# Substitutions in a minibinder for ribonuclease P protein

The target is the ribonuclease P protein component of Prosthecochloris.

Target sequence: MNQVIRNTLGKNEILRGRKQIAGLFASGKSFRRGILRILYTSVNRRDDDTLQDAAQVLFVVSKRAVPRATRRNRIRRLMREAYRHEKSSAVACARSLARKSGKSLCMALIYTGRTGSALSVDMLRKEINGLLEDVIRNLDAENDQDCRNAESP

Starting binder sequence: NNSNSAVDGMNKDDLILFVSIMIEEMPFPPSEDRSQMEAIIKKLEAMDSDEVPEDIKEYVKKIKKSIAESQ

Backbone model:
Amino acid sequence: MNQVIRNTLGKNEILRGRKQIAGLFASGKSFRRGILRILYTSVNRRDDDTLQDAAQVLFVVSKRAVPRATRRNRIRRLMREAYRHEKSSAVACARSLARKSGKSLCMALIYTGRTGSALSVDMLRKEINGLLEDVIRNLDAENDQDCRNAESP
Amino acid sequence: NNSNSAVDGMNKDDLILFVSIMIEEMPFPPSEDRSQMEAIIKKLEAMDSDEVPEDIKEYVKKIKKSIAESQ
Repeated sequence: MNQVIRNTLGKNEILRGRKQIAGLFASGKSFRRGILRILYTSVNRRDDDTLQDAAQVLFVVSKRAVPRATRRNRIRRLMREAYRHEKSSAVACARSLARKSGKSLCMALIYTGRTGSALSVDMLRKEINGLLEDVIRNLDAENDQDCRNAESP
Repeated sequence: NNSNSAVDGMNKDDLILFVSIMIEEMPFPPSEDRSQMEAIIKKLEAMDSDEVPEDIKEYVKKIKKSIAESQ
């Protein structure tokens, strides 16, 4: 029986490590769609990282973009809710990456809209779905390059 | 040596965004991150004053005070 990826978002799926977050912002690859940007990278798993999921994400809303804290928290909650519903393919891809390479997928979803933007979970779901598809496609291409390099093109 | 790794690779906008995350999630950094914090301060102080938001300037002052007091 295949594992069913749940629509919940556990604490093991939230990216919290300062060094991992710094590395993500320094060298992560980026895609933009609408009012969202995603950064992603893969990092080596340590032996004691068994408690962390293969895909880890944080949700970013800057004070410059949205000055009021209560509105930033609301936008983060909407982004989290949207990600919960769209994450399944990215998590499956991340689990395959972990098995094949021993790496975790680290992501940041960044709000790039303005404080007055009209938002709904459905709109954010569509943009997050597109961004996650972009990440998956790029990760698949990198795996193909590795396979082709081992065999010579 | 390793102080030039992740922070040195950030552009100005992403550095500002990263520091904003630290302010909301981590009011003061642990002492073991001191070299990273010093690299962040150095990059922020090299920027024009109008490029750095005031809350980040205040955060830098707090970190510099904390570093001085831990010695």

All structures and binding outcomes here are computed, and none has been measured.

1. The starting binder is the first reference, the design to beat. What does M10I do to a loop methionine that rests on the target's A22, F25 and A26? It is predicted to diminish binding sharply. No reliable pose emerges, perhaps because isoleucine, branched near the backbone, fits this loop badly.

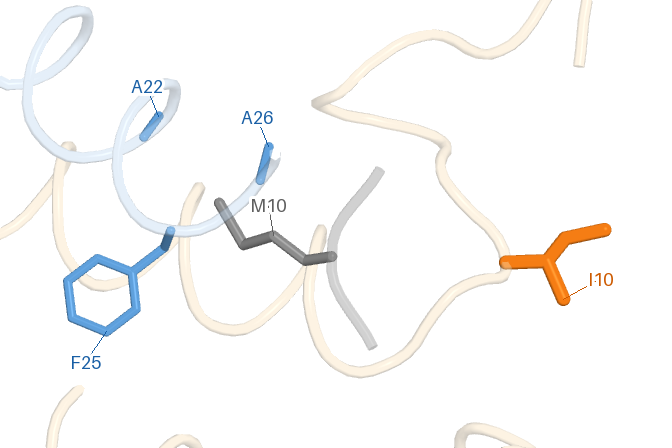
M10I overlaid on the earlier pose, with the old side chain gray, the new one orange, and target A22, F25 and A26 blue. Throughout, dashed lines are the polar contacts of just the one model drawn; some don't hold up in repeat predictions, and the text doesn't count them.

2. In the binder's helix 2, F18 lies against target I21, A22 and F25. How does F18L compare? Predicted binding is about unchanged. Leucine keeps I21 and A22 but gives up F25, and binder M10 leaves A22. A smaller hydrophobic group seems adequate, but the reference stays.

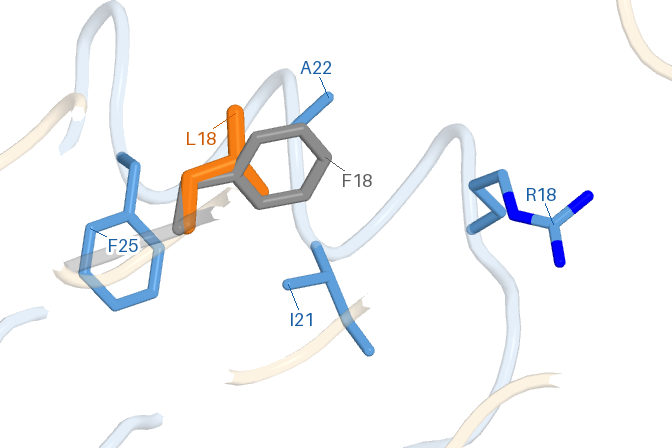
F18L with target R18, I21, A22 and F25.

3. What follows from P30H, at a loop proline that grazes target R18? The candidate underperforms in silico. Histidine finds no lasting partner and the pose shifts, pulling binder A6 and M10 off target A22, and binder D14 off target F25. The loop's shape may matter more than its direct contact.

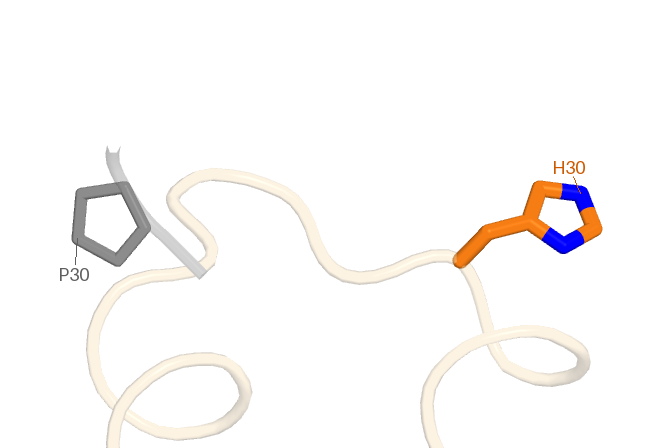
P30H, with the old binder overlaid on the new pose and no target residue near enough to draw.

4. Can M10F stand in for the methionine on target A22, F25 and A26? It performs about equally in silico, and the reference is kept. The binder docks differently, with the ring against target R37, so the tie does not show that phenylalanine fits the original site.

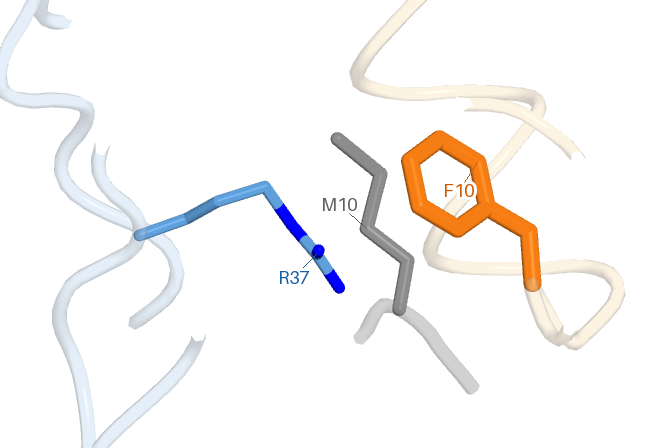
M10F near target R37, with the old binder overlaid on the new pose.

5. D14, in helix 2, touches target F25 and forms a salt bridge with R37 on a target strand. What is the effect of D14I? It is predicted to destabilize the complex severely. No dependable pose remains, plausibly because isoleucine offers the arginine no polar partner.

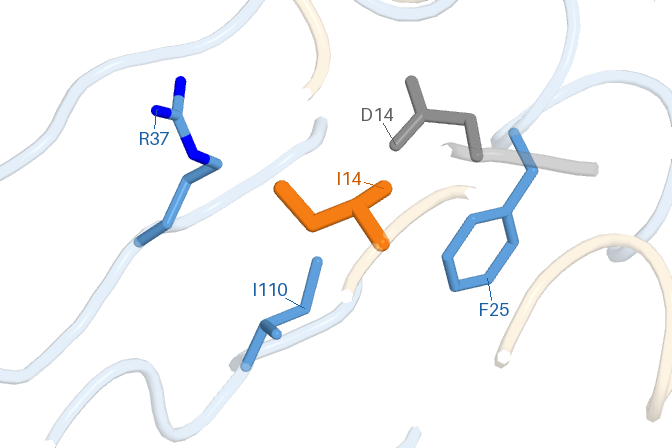
D14I with target F25, R37 and I110.

6. M22, also in helix 2, only brushes target R18. How does M22L fare? It is a better predicted binder and becomes the reference. Leucine packs against R18, which gains a hydrogen bond to the backbone of binder P30 and loses its salt bridge to binder D33. The less flexible leucine may better support the arginine's hydrocarbon stem.

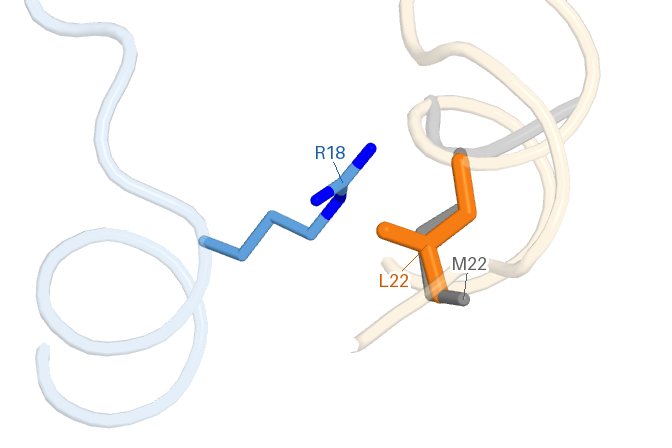
M22L beside target R18.

7. Y59, in helix 4, has no persistent contact with the target. Does Y59K matter? It is expected to reduce affinity greatly. Lysine makes no steady contact either, while target R18 trades the P30 backbone for binder D33. These contacts hardly explain the loss; the tyrosine may support the binder's own fold.

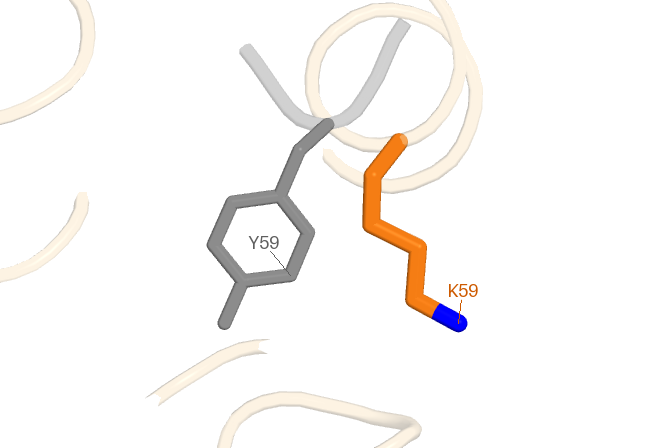
Y59K, with no target residue near enough to draw.

8. What happens with Q36W, where a helix 3 glutamine lightly touches target R18 and A22? The result is a poorer predicted binder. Tryptophan packs on R18, which again exchanges its bond to the P30 backbone for the D33 salt bridge. A polar side chain may suit this charged neighborhood better.

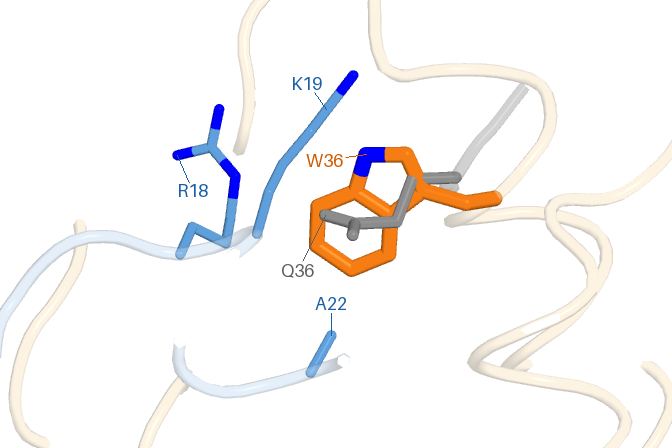
Q36W with target R18, K19 and A22.

9. How does M10Q+Q36M do, replacing both the methionine on target A22, F25 and A26 and the glutamine near R18 and A22? It underperforms in silico. Q10 merely skims target S30 and R37, while M36 lies on R18 and K19. Binder D33 regains its salt bridge, but the A6 packing and P30 hydrogen bond disappear. Lost hydrophobic cover may contribute, though either substitution could be responsible.

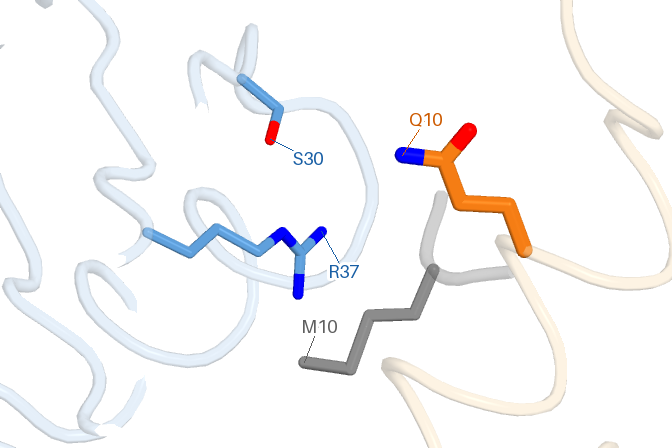
M10Q near target S30 and R37, with the old binder overlaid on the new pose.

10. In helix 2, L17 packs against target F25 and I110, and E24 forms salt bridges with target R72 and R76. What does L17Q+E24D bring? It is predicted to diminish binding markedly. The pose shifts: Q17 meets target T112, D24 rests on target K63 and hydrogen-bonds to its backbone, and binder A6 and M10 lose packing. Both a hydrophobic anchor and a charge pairing are gone, so the blame cannot be divided.

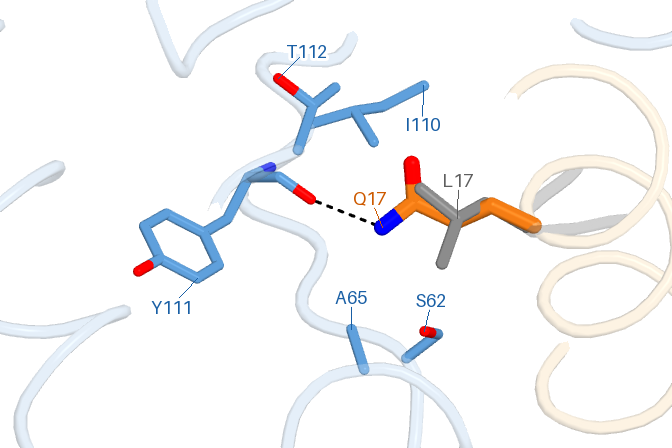
L17Q with target S62, I110 and T112, the old binder overlaid on the new pose.

11. Binder E25, in helix 2, has no steady partner on the target, and the P30 backbone bonds to target R18. What comes of E25A+P30D? The pair is predicted to stabilize the complex, and both substitutions enter the reference. Neither new residue holds a target contact, but binder D33 now packs and forms a salt bridge with R18. The benefit is probably indirect and cannot be assigned to either alone.

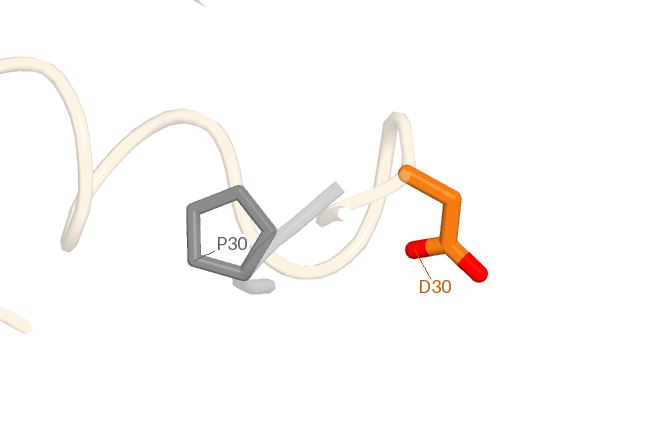
P30D, with the old binder overlaid on the new pose and no target residue near enough to draw.

12. What does E24N do to the glutamate paired with target R72 and R76? It is expected to reduce affinity substantially. Asparagine holds neither arginine, and new packing between binder I21 and target I21 does not compensate. It presumably lacks the charge, the reach or both.

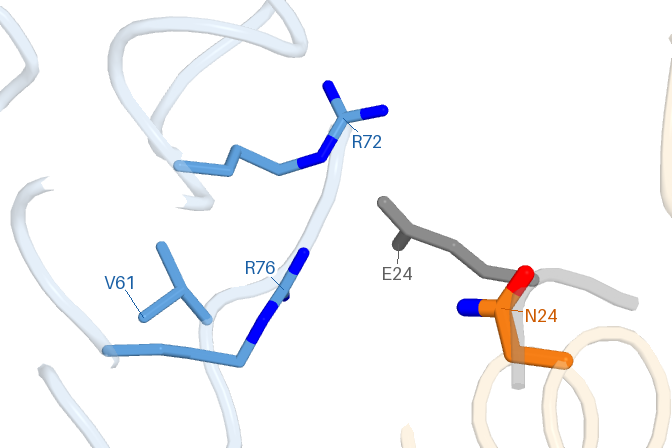
E24N with target V61, R72 and R76.

13. D14 contacts target F25 and R37, while the loop residue F28 grazes target R18. How does D14E+F28D compare? It is a much poorer predicted binder. In a different pose, E14 pairs with target R32 and D28 has no stable contact. The longer acid may fit badly, or the loop may need its aromatic ring.

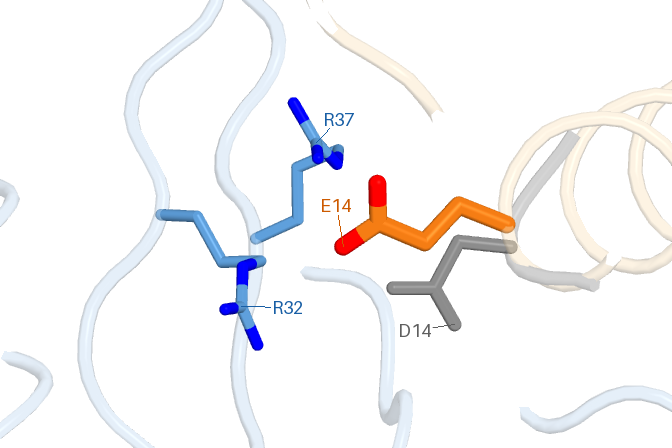
D14E with target R32 and R37, the old binder overlaid on the new pose.

14. L17 now sits on target F25, V60 and I110, and D55 in helix 4 just reaches target K63. What about L17Q+D55Y? It underperforms badly in silico. The binder docks differently, with Q17 on target T112 and Y55 unengaged. Sharing L17Q with candidate 10 casts suspicion on that substitution without isolating it.

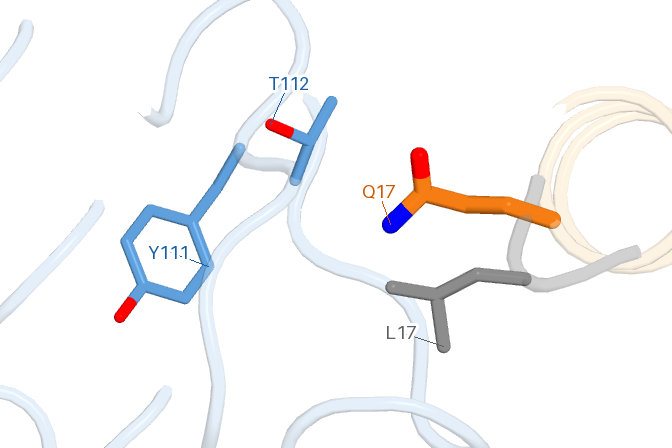
L17Q near target Y111 and T112, with the old binder overlaid on the new pose.

15. What does L17D alone do at that patch of target F25, V60 and I110? It is predicted to destabilize the complex strongly. Aspartate keeps F25 and forms a salt bridge with target R64, and binder D55 settles against K63, but V60 and I110 are lost. As both glutamine candidates also suggest, this patch appears to need a nonpolar partner.

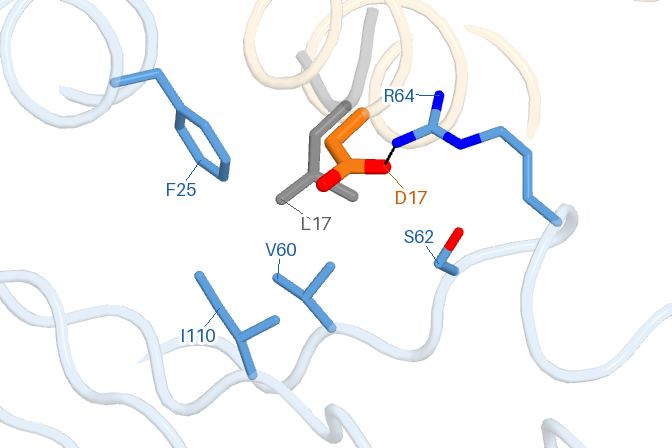
L17D with target F25, V60, R64 and I110.

16. E24Q keeps the length of the glutamate that bridges target R72 and R76 but removes its charge. What results? The candidate is a far poorer predicted binder. Glutamine only brushes R76, and a hydrogen bond from the binder's P27 backbone to target R18 is lost. Together with E24N, this points to a need for negative charge.

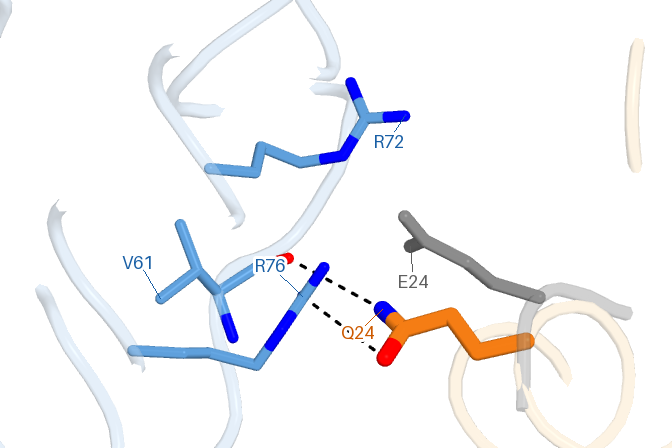
E24Q with target V61, R72 and R76.

17. In the current reference, Y59 makes glancing contact with target R18. How does Y59E fare? It is predicted to diminish binding steeply. Glutamate finds no regular partner, so contacts again explain little. Since both charges do badly, the ring may be needed for packing within the binder.

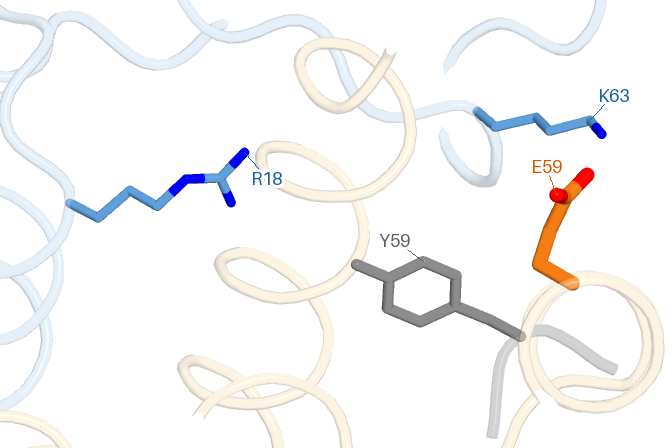
Y59E with target R18 and K63.

18. A6, in helix 1, packs on target A22, and Q36 skims target R18, K19 and A22. What does A6K+Q36L do? It is expected to reduce affinity. K6 touches A22 and G23 and L36 rests on R18, but the P27 backbone bond to R18 goes. The effects cannot be separated, although none of the hydrophobic replacements for Q36 appears in an improved candidate.

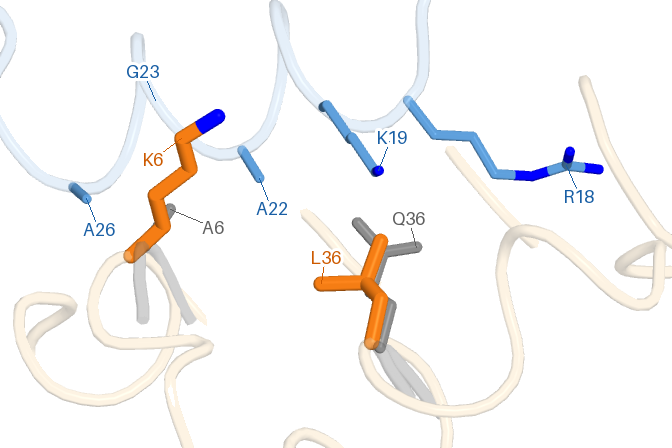
A6K+Q36L with target R18, K19, A22, G23 and A26.

19. D14N swaps the aspartate on target F25 and R37 for an amide of similar size. What is the outcome? It is predicted to boost binding and becomes the reference. N14 still packs on F25 and now hydrogen-bonds to both its backbone and R37, while binder Q36 gains a hydrogen bond to target R18. An amide can donate as well as accept hydrogen bonds, which probably outweighs the lost salt bridge.

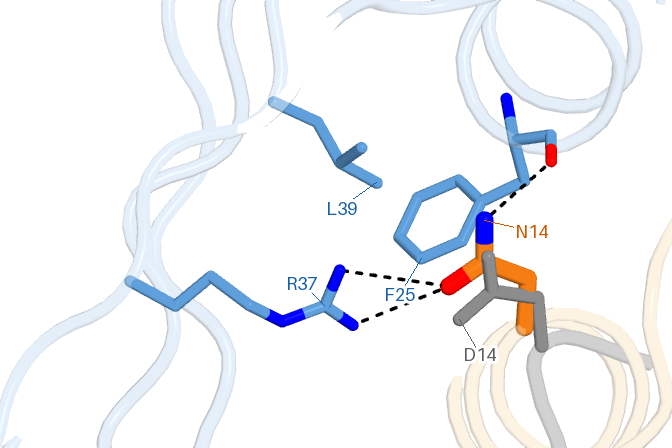
D14N with target F25, R37 and L39.

The best design overall carries D14N+M22L+E25A+P30D. It is a far better predicted binder than the start, with a confidently modelled interface.

Final binder sequence: NNSNSAVDGMNKDNLILFVSILIEAMPFPDSEDRSQMEAIIKKLEAMDSDEVPEDIKEYVKKIKKSIAESQ

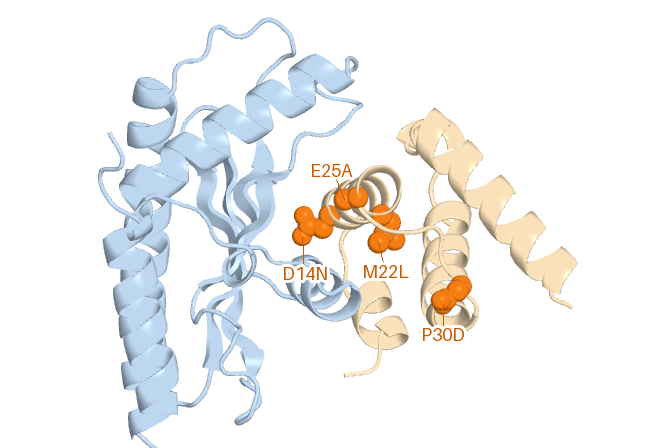
The final complex, with the target pale blue, the binder pale orange and the side chains that differ from the start as orange spheres.

The predictions favor hydrophobic cover for the target's I21, A22, F25, A26, L58, V60 and I110, supplied by binder A6, M10, L17, F18 and I21. Leucine is tolerated at binder position 18, whereas isoleucine at 10 and polar residues at 17 are disfavored. Beside this patch, they favor asparagine at 14, bonding to target R37 and the F25 backbone, and glutamate at 24, pairing with target R72 and R76. A hydrophobic residue at 14 or a neutral amide at 24 carries a heavy predicted cost.

Target R18 is best served in these models by a mixed setting: packing from binder L22 and M26, a hydrogen bond from the P27 backbone, a salt bridge from D33 and a polar Q36. The predictions also argue against tryptophan at 36, histidine at 30 and either charge in place of Y59, even though that tyrosine scarcely meets the target.